Nanobody mutations against an OmpR/PhoB-type domain

The target is an OmpR/PhoB-type domain-containing protein from an Erysipelotrichaceae bacterium.

Target sequence: MEINMKLHLNKETRTVTSNGKSSRLTPIEYDILSYLMKHEDEVKSPEEIYQNVWKDDPFDCHLVISVHMRHIREKIEINPSRPQLIRVLRGKGYRFRESE

Starting nanobody, numbered sequentially along the chain: QVQLVETGGGSVQAGDSLTLSCAASERDFSNTVMGWYRQVPGKEREPVAALLVDSGGTNYADSVEGRFTISRDNAKNTMYLRMSSLKPEDTAVYYCAARNVLMRTRRYAYWGQGTQVTVSS

The predicted pose of the binder on its target:
């Protein structure tokens, strides 16, 4: 029997618990992950994510978001190289989905 | 404190190529986007190209895509903008800039003083 533990996000400590592992998030990582979790199953473009977190729409947003997304995946994915919680939909953006 | 110095500007004819250089005083640019902006007198600066130092990922303004190439030489700590098929509308002062993407600020923190590019028809 496999136990699937849901990802838990603690606002007060900015801590994420995933698969029994707890990691501290930077304020930016917390805001990005919180935004995607609030919009589970919705595809969010780098521009939409950036505008939600920074309240701006800069030229380099997809480059910026890619750095933070890599760091978030290292904290929440079992295998960050083959992410299951935050997937990229090529040409469209990022989607958070807990367990399929 | 990071200092950025642009070189390589000048006057050329439409259709020519020109390469701009941006030398940086800081050596560690992890988590940094470097970019090129340009400004025509009386107008706001506009983005031209950007590069994420860590991955080499790039972005280009629509008006220059296919004609301009941004690159970086890690050993020389120098960023380049190779401009080909230049047009009179590319005439501007070109600035290099850098920012740390881990900071919440949306503005580039460091700017060069600029280098003039003039393209005659």

Nothing here was measured at the bench: the structures and the effects of the mutations alike are computed predictions.

1. Flagging L52T/Y108I: probably looser than the parent sequence, which here is the starting nanobody. L52, in CDR2, lies against the target's L63 and V67, and T52 still reaches both. Y108, in CDR3, hydrogen-bonds to the target's D60, and I108 has no lasting contact with the target. An isoleucine side chain cannot hydrogen-bond, which may be part of the cost, but the two mutations are not separated here. Neither is carried forward.

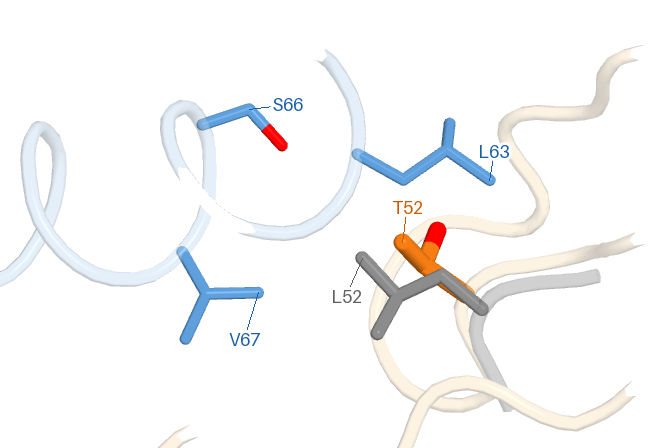
Close-up of L52T near target residues L63, S66 and V67, with the old side chain in gray, the new one in orange and the target's residues in blue. Dashes in these pictures mark polar contacts in a single prediction; the text follows the consensus of the predictions, so the two can differ.

2. Checked R99Y in silico; it looks like a binder upgrade. R99 sits in CDR3 and forms a salt bridge with the target's D60. Y99 gives that up and settles into no lasting contact of its own. Elsewhere, the binder's R106 lets go of D56 on the target, losing both a salt bridge and packing. On contacts alone this should be a step back, so the listed interactions do not explain the predicted gain. R99Y joins the parent sequence.

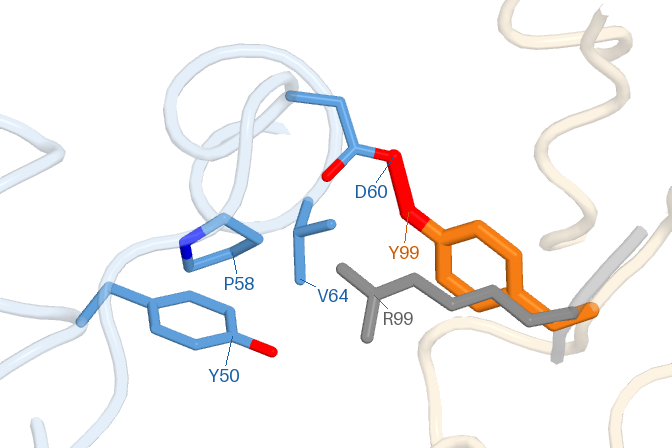
Close-up of R99Y, with target residues Y50, P58, D60 and V64.

3. The interaction between the target and the M34L variant is predicted to benefit. Position 34 is in CDR1, and neither the methionine nor the leucine touches the target in any lasting way. The one recorded change is at a distance: the binder's R106 picks up a hydrogen bond to the target's Y50. Any effect of M34L is therefore probably indirect, though the contacts do not show how it arises. The mutation is kept, and the parent sequence now carries R99Y and M34L.

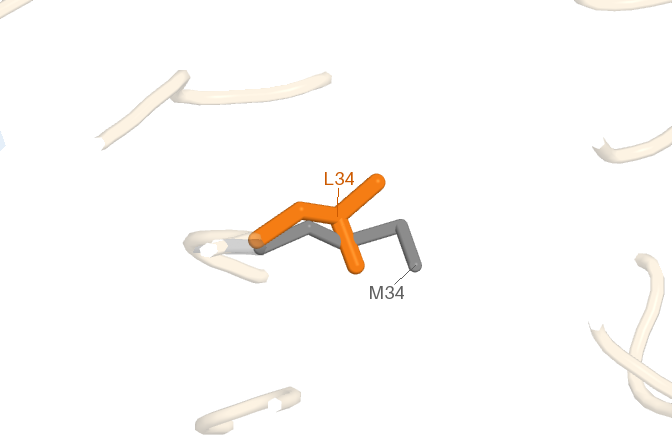
Close-up of M34L, where no target residue is close enough to be drawn.

4. Flagging V33N: probably much looser than the parent sequence. V33, in CDR1, rests against D60 and L63 of the target. With N33 the modelling no longer settles on a reliable placement of the nanobody, so there are no new contacts to compare. Asparagine is polar where valine is not, and a likely reason for the large loss is that it makes a poorer neighbor for L63. The parent sequence keeps V33.

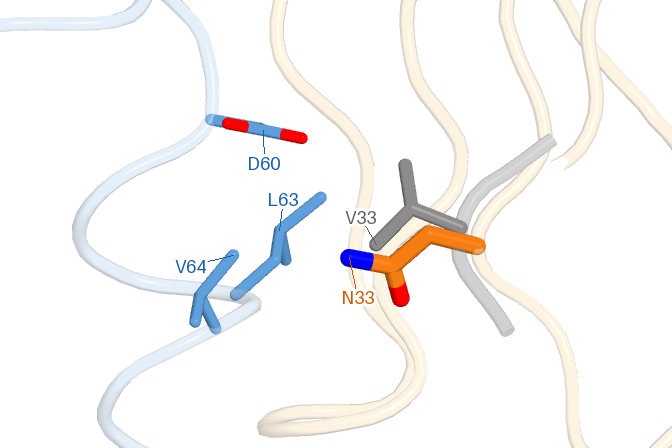
Close-up of V33N, the variant laid onto the earlier design's pose, with target residues D60, L63 and V64.

5. Checked N59L/Y99E in silico; it looks like a severe binder downgrade. N59, in CDR2, uses its side chain to hydrogen-bond to the backbone of the target's F59, and it also lies against F59 and H62. Y99, in CDR3, makes only light contact with Y50, W54, D60 and V64. The double variant has no dependable predicted pose. Leucine cannot make the side-chain hydrogen bond, and glutamate brings a negative charge close to D60, so either change could plausibly hurt. Nothing here tells them apart, and both are dropped.

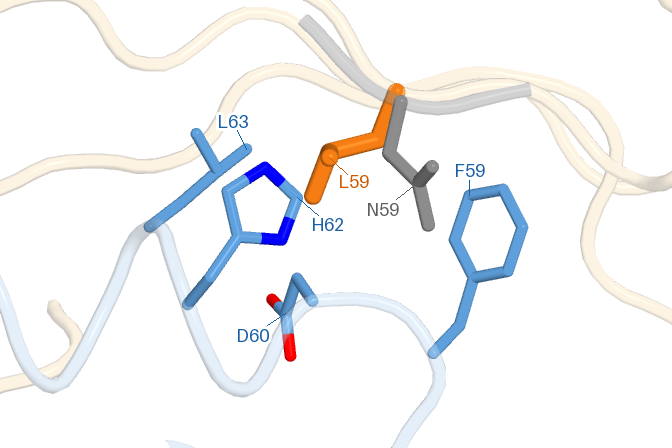
Close-up of N59L, the variant laid onto the earlier design's pose, with target residues F59, D60, H62 and L63.

6. The interaction between the target and the M103H/T105S variant is predicted to benefit. Both positions are in CDR3. M103 lightly brushes the target's I28 and W54, while H103 brushes only I28. Position 105 has no lasting contact with either residue. The visible gain is at the binder's V101, which now also rests against H68 of the target. That may contribute, but the contacts do not show which mutation matters, or whether both do. The two are carried forward together.

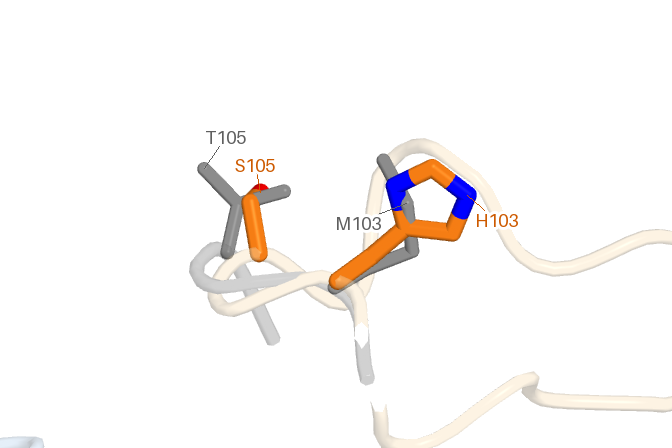
Close-up of M103H/T105S, where no target residue is close enough to be drawn.

7. Flagging N31L/R104M: probably far looser than the parent sequence. N31, in CDR1, lies against the target's V67 and hydrogen-bonds to H71. R104, in CDR3, does more: it rests against I28, forms a salt bridge with D31, hydrogen-bonds through its side chain to the backbone of V53, and through its own backbone to W54. The variant has no trustworthy pose. Methionine has no charge to offer D31, and leucine cannot hydrogen-bond through its side chain to H71. Either loss could matter, and this pair does not divide the blame. The parent sequence is unchanged.

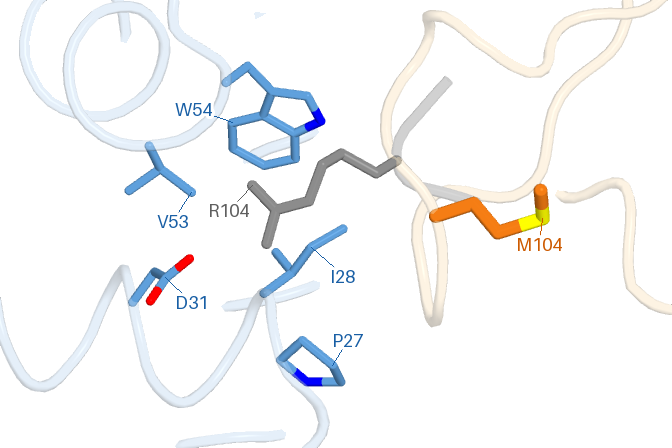
Close-up of R104M, with target residues P27, I28, D31, V53 and W54.

8. Checked R106K in silico; it looks like a binder downgrade. R106, in CDR3, hydrogen-bonds to the target's Y50, lies against P58 and forms a salt bridge with D60. K106 keeps the salt bridge but loses Y50 and P58. It turns instead to D56, by packing and a backbone hydrogen bond, and its side chain hydrogen-bonds to the backbone of D57. Y99 gains a hydrogen bond to W54, while V101 loses its packing against H68. Positive charge alone, it seems, does not replace what arginine does here. R106 stays.

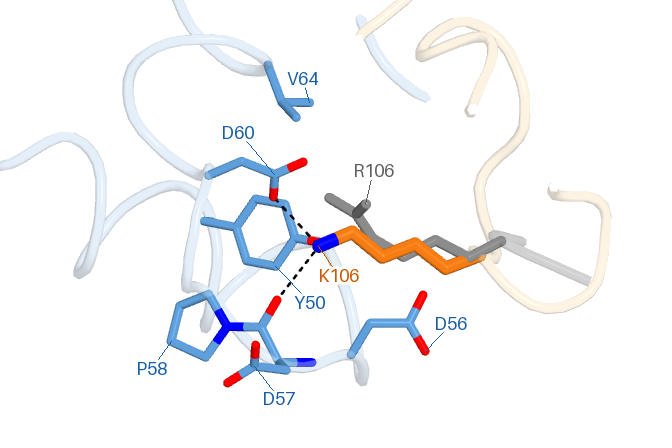
Close-up of R106K, with target residues Y50, D56, D57, P58, D60 and V64.

9. The interaction between the target and the L51W/V101H variant is predicted to suffer badly. L51, in CDR2, only grazes L63 of the target, and W51 loses even that. V101, in CDR3, rests against V64, V67 and H68 and makes a backbone hydrogen bond to H68. H101 keeps that bond and adds one from its side chain to H68, but it loses V67. Y99 gains packing and a hydrogen bond with D60, and H103 gains a backbone hydrogen bond to W54. Against this, N31 loses both V67 and H71, and V33 loses D60. The new hydrogen bonds evidently do not compensate, but the pair leaves the cause open. Neither mutation is kept.

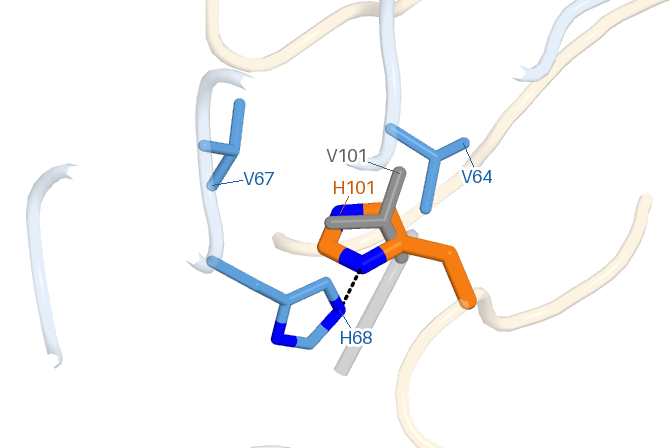
Close-up of V101H, with target residues V64, V67 and H68.

10. Flagging V101T: probably much looser than the parent sequence. This is a single change at the CDR3 position that rests against the target's V64, V67 and H68. T101 keeps V64 and the backbone hydrogen bond to H68, but no longer packs against V67 or H68. The binder's V33 also loses D60 and L63, and R106 loses P58. Threonine is close to valine in size but carries a polar hydroxyl, so the large drop suggests that this spot wants a fully nonpolar side chain. V101 remains.

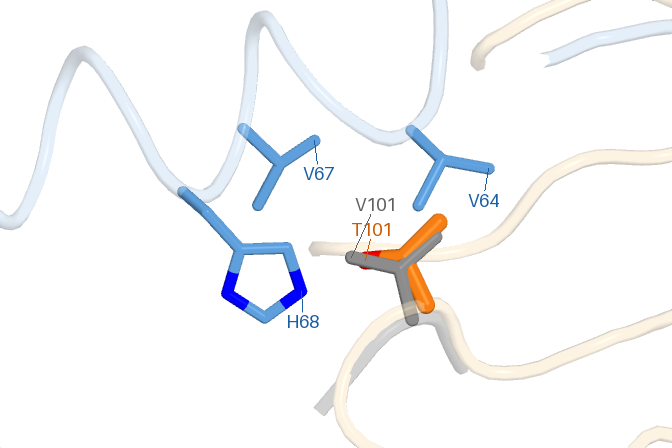
Close-up of V101T, with target residues V64, V67 and H68.

11. Checked R104L in silico; it looks like a severe binder downgrade. L104 still rests against the target's I28, but the salt bridge with D31, the side-chain hydrogen bond to the backbone of V53 and the backbone hydrogen bond to W54 all disappear. V101 also loses its packing against H68. Leucine can supply nonpolar contact but no charge, and the likely lesson is that nonpolar contact is not enough beside D31. As a single change, this ties a large predicted loss to position 104 itself. R104 stays.

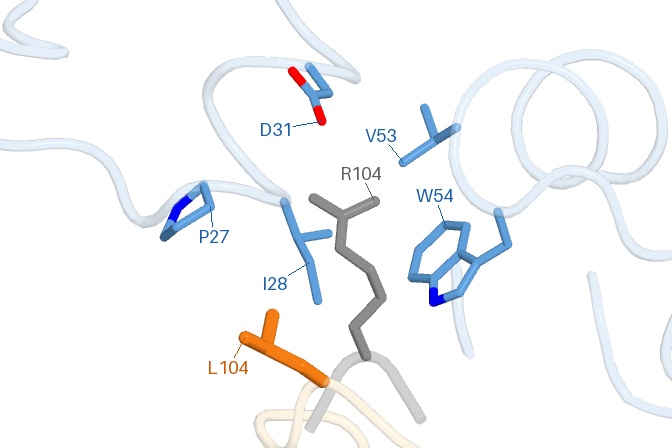
Close-up of R104L, with target residues P27, I28, D31, V53 and W54.

12. The interaction between the target and the T58V variant is predicted to be essentially unaffected. T58, in CDR2, makes only slight contact with H62 and L63 of the target, and V58 does the same. Trading a hydroxyl for a methyl group here probably matters little because so little rests on this side chain. With no gain to bank, the parent sequence keeps T58.

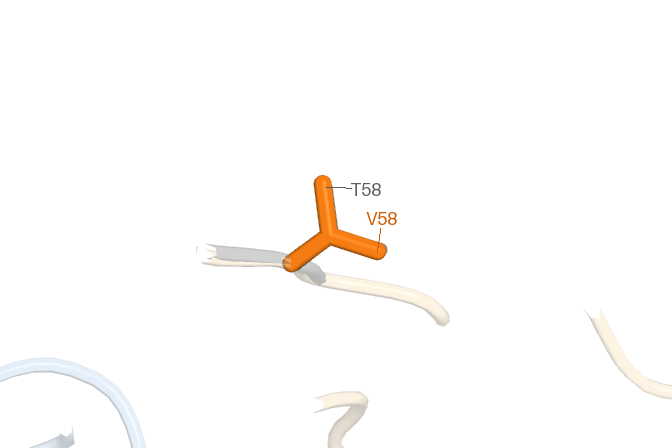
Close-up of T58V, where no target residue is close enough to be drawn.

13. Flagging V33H/L52W: probably far looser than the parent sequence. V33 rests against the target's D60 and L63, and L52 against L63 and V67, so the two neighbor the same leucine. The variant yields no reliable pose. Both replacements are larger than the residues they displace, and crowding around L63 is a reasonable suspicion, though the pair cannot show which one causes the trouble. Both are set aside.

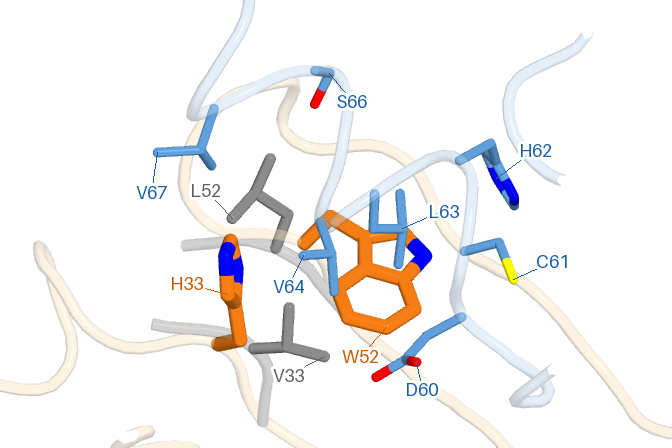
Close-up of V33H/L52W, the variant laid onto the earlier design's pose, with target residues D60, C61, H62, L63, V64, S66 and V67.

14. Checked R106H in silico; it looks like a binder downgrade. H106 still rests against the target's P58, but it has a hydrogen bond to D60 where R106 has a salt bridge, and the hydrogen bond to Y50 is gone. V101 again loses H68. Histidine is shorter than arginine and less reliably charged, which may be why it cannot serve Y50 and D60 together. The parent sequence retains R106.

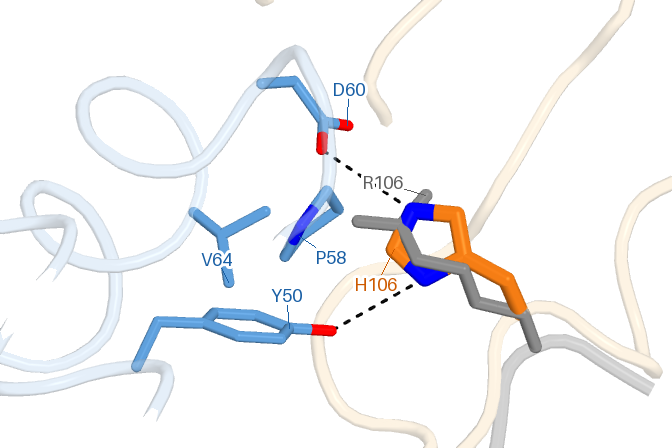
Close-up of R106H, with target residues Y50, P58, D60 and V64.

15. The interaction between the target and the T58Y/V101S variant is predicted to suffer badly. Y58 gains a backbone hydrogen bond to the target's H62. S101 keeps V64 and its backbone hydrogen bond to H68, but loses the packing against V67 and H68. N31 also loses its hydrogen bond to H71, and R106 its hydrogen bond to Y50. Serine is smaller and more polar than valine, and the similar losses with V101T make it a plausible culprit, but the share due to T58Y is unknown. Neither is carried forward.

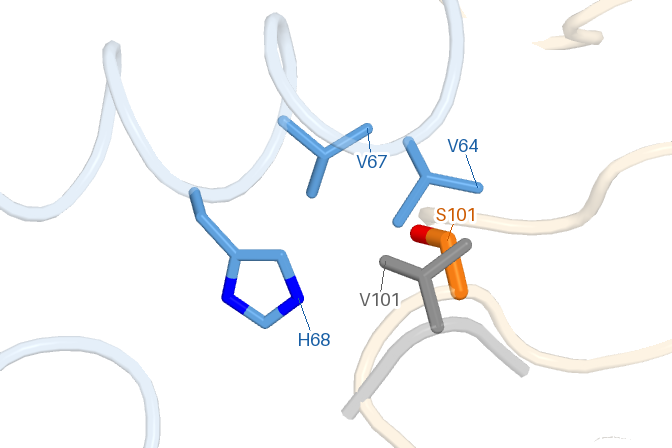
Close-up of V101S, with target residues V64, V67 and H68.

16. Flagging L52W: probably much looser than the parent sequence. Here the tryptophan is tested without any change at V33, and again no dependable pose emerges. L52 rests against the target's L63 and V67, and the far bulkier tryptophan probably does not fit in its place. L52W alone is thus enough to bring a large predicted loss, which leaves the effect of V33H unresolved. L52 stays.

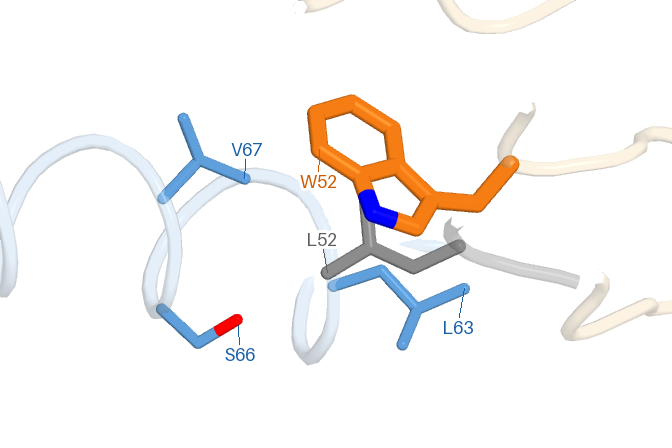
Close-up of L52W, with target residues L63, S66 and V67.

The best design overall is the parent sequence as it stood after round 6, carrying M34L, R99Y, M103H and T105S. It is predicted to bind far better than the starting nanobody, and its modelled interface is a confident one.

Final sequence: QVQLVETGGGSVQAGDSLTLSCAASERDFSNTVLGWYRQVPGKEREPVAALLVDSGGTNYADSVEGRFTISRDNAKNTMYLRMSSLKPEDTAVYYCAAYNVLHRSRRYAYWGQGTQVTVSS

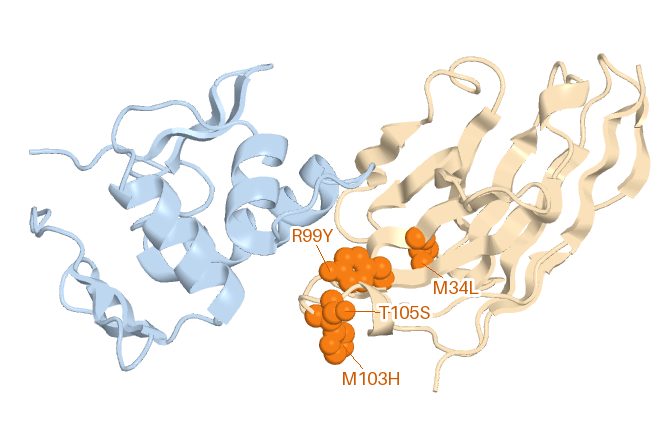
The whole final complex, with the target in pale blue, the binder in pale orange and the side chains that differ from the start as orange spheres.

What this target wants from a binder, as far as the predictions go, is a compact nonpolar patch flanked by well-placed arginines. The patch faces the target's L63, V64 and V67. At binder position 101 the predictions favor valine: threonine alone is costly, and serine and histidine fare badly in pairs. At 52 they favor leucine; tryptophan alone is costly, while threonine was seen only in a losing pair. At 33 they favor valine over asparagine, with histidine unresolved.

The arginines answer the target's acidic residues. R104 pairs with D31, and replacing it with leucine is predicted to be very damaging. R106 joins Y50, P58 and D60, and neither lysine nor histidine matches it. Yet more positive charge is not always better, since tyrosine is preferred to arginine at 99, even though D60 is nearby.

N59 and N31 both hydrogen-bond to the target and look worth keeping, but each was changed only alongside another residue. Position 58 tolerates valine and seems to carry little. The predictions also favor leucine at 34 and the H103/S105 pair, for reasons the contacts do not reveal. Above all, they advise against polar or oversized side chains in the nonpolar patch, and against giving up the arginines at 104 and 106.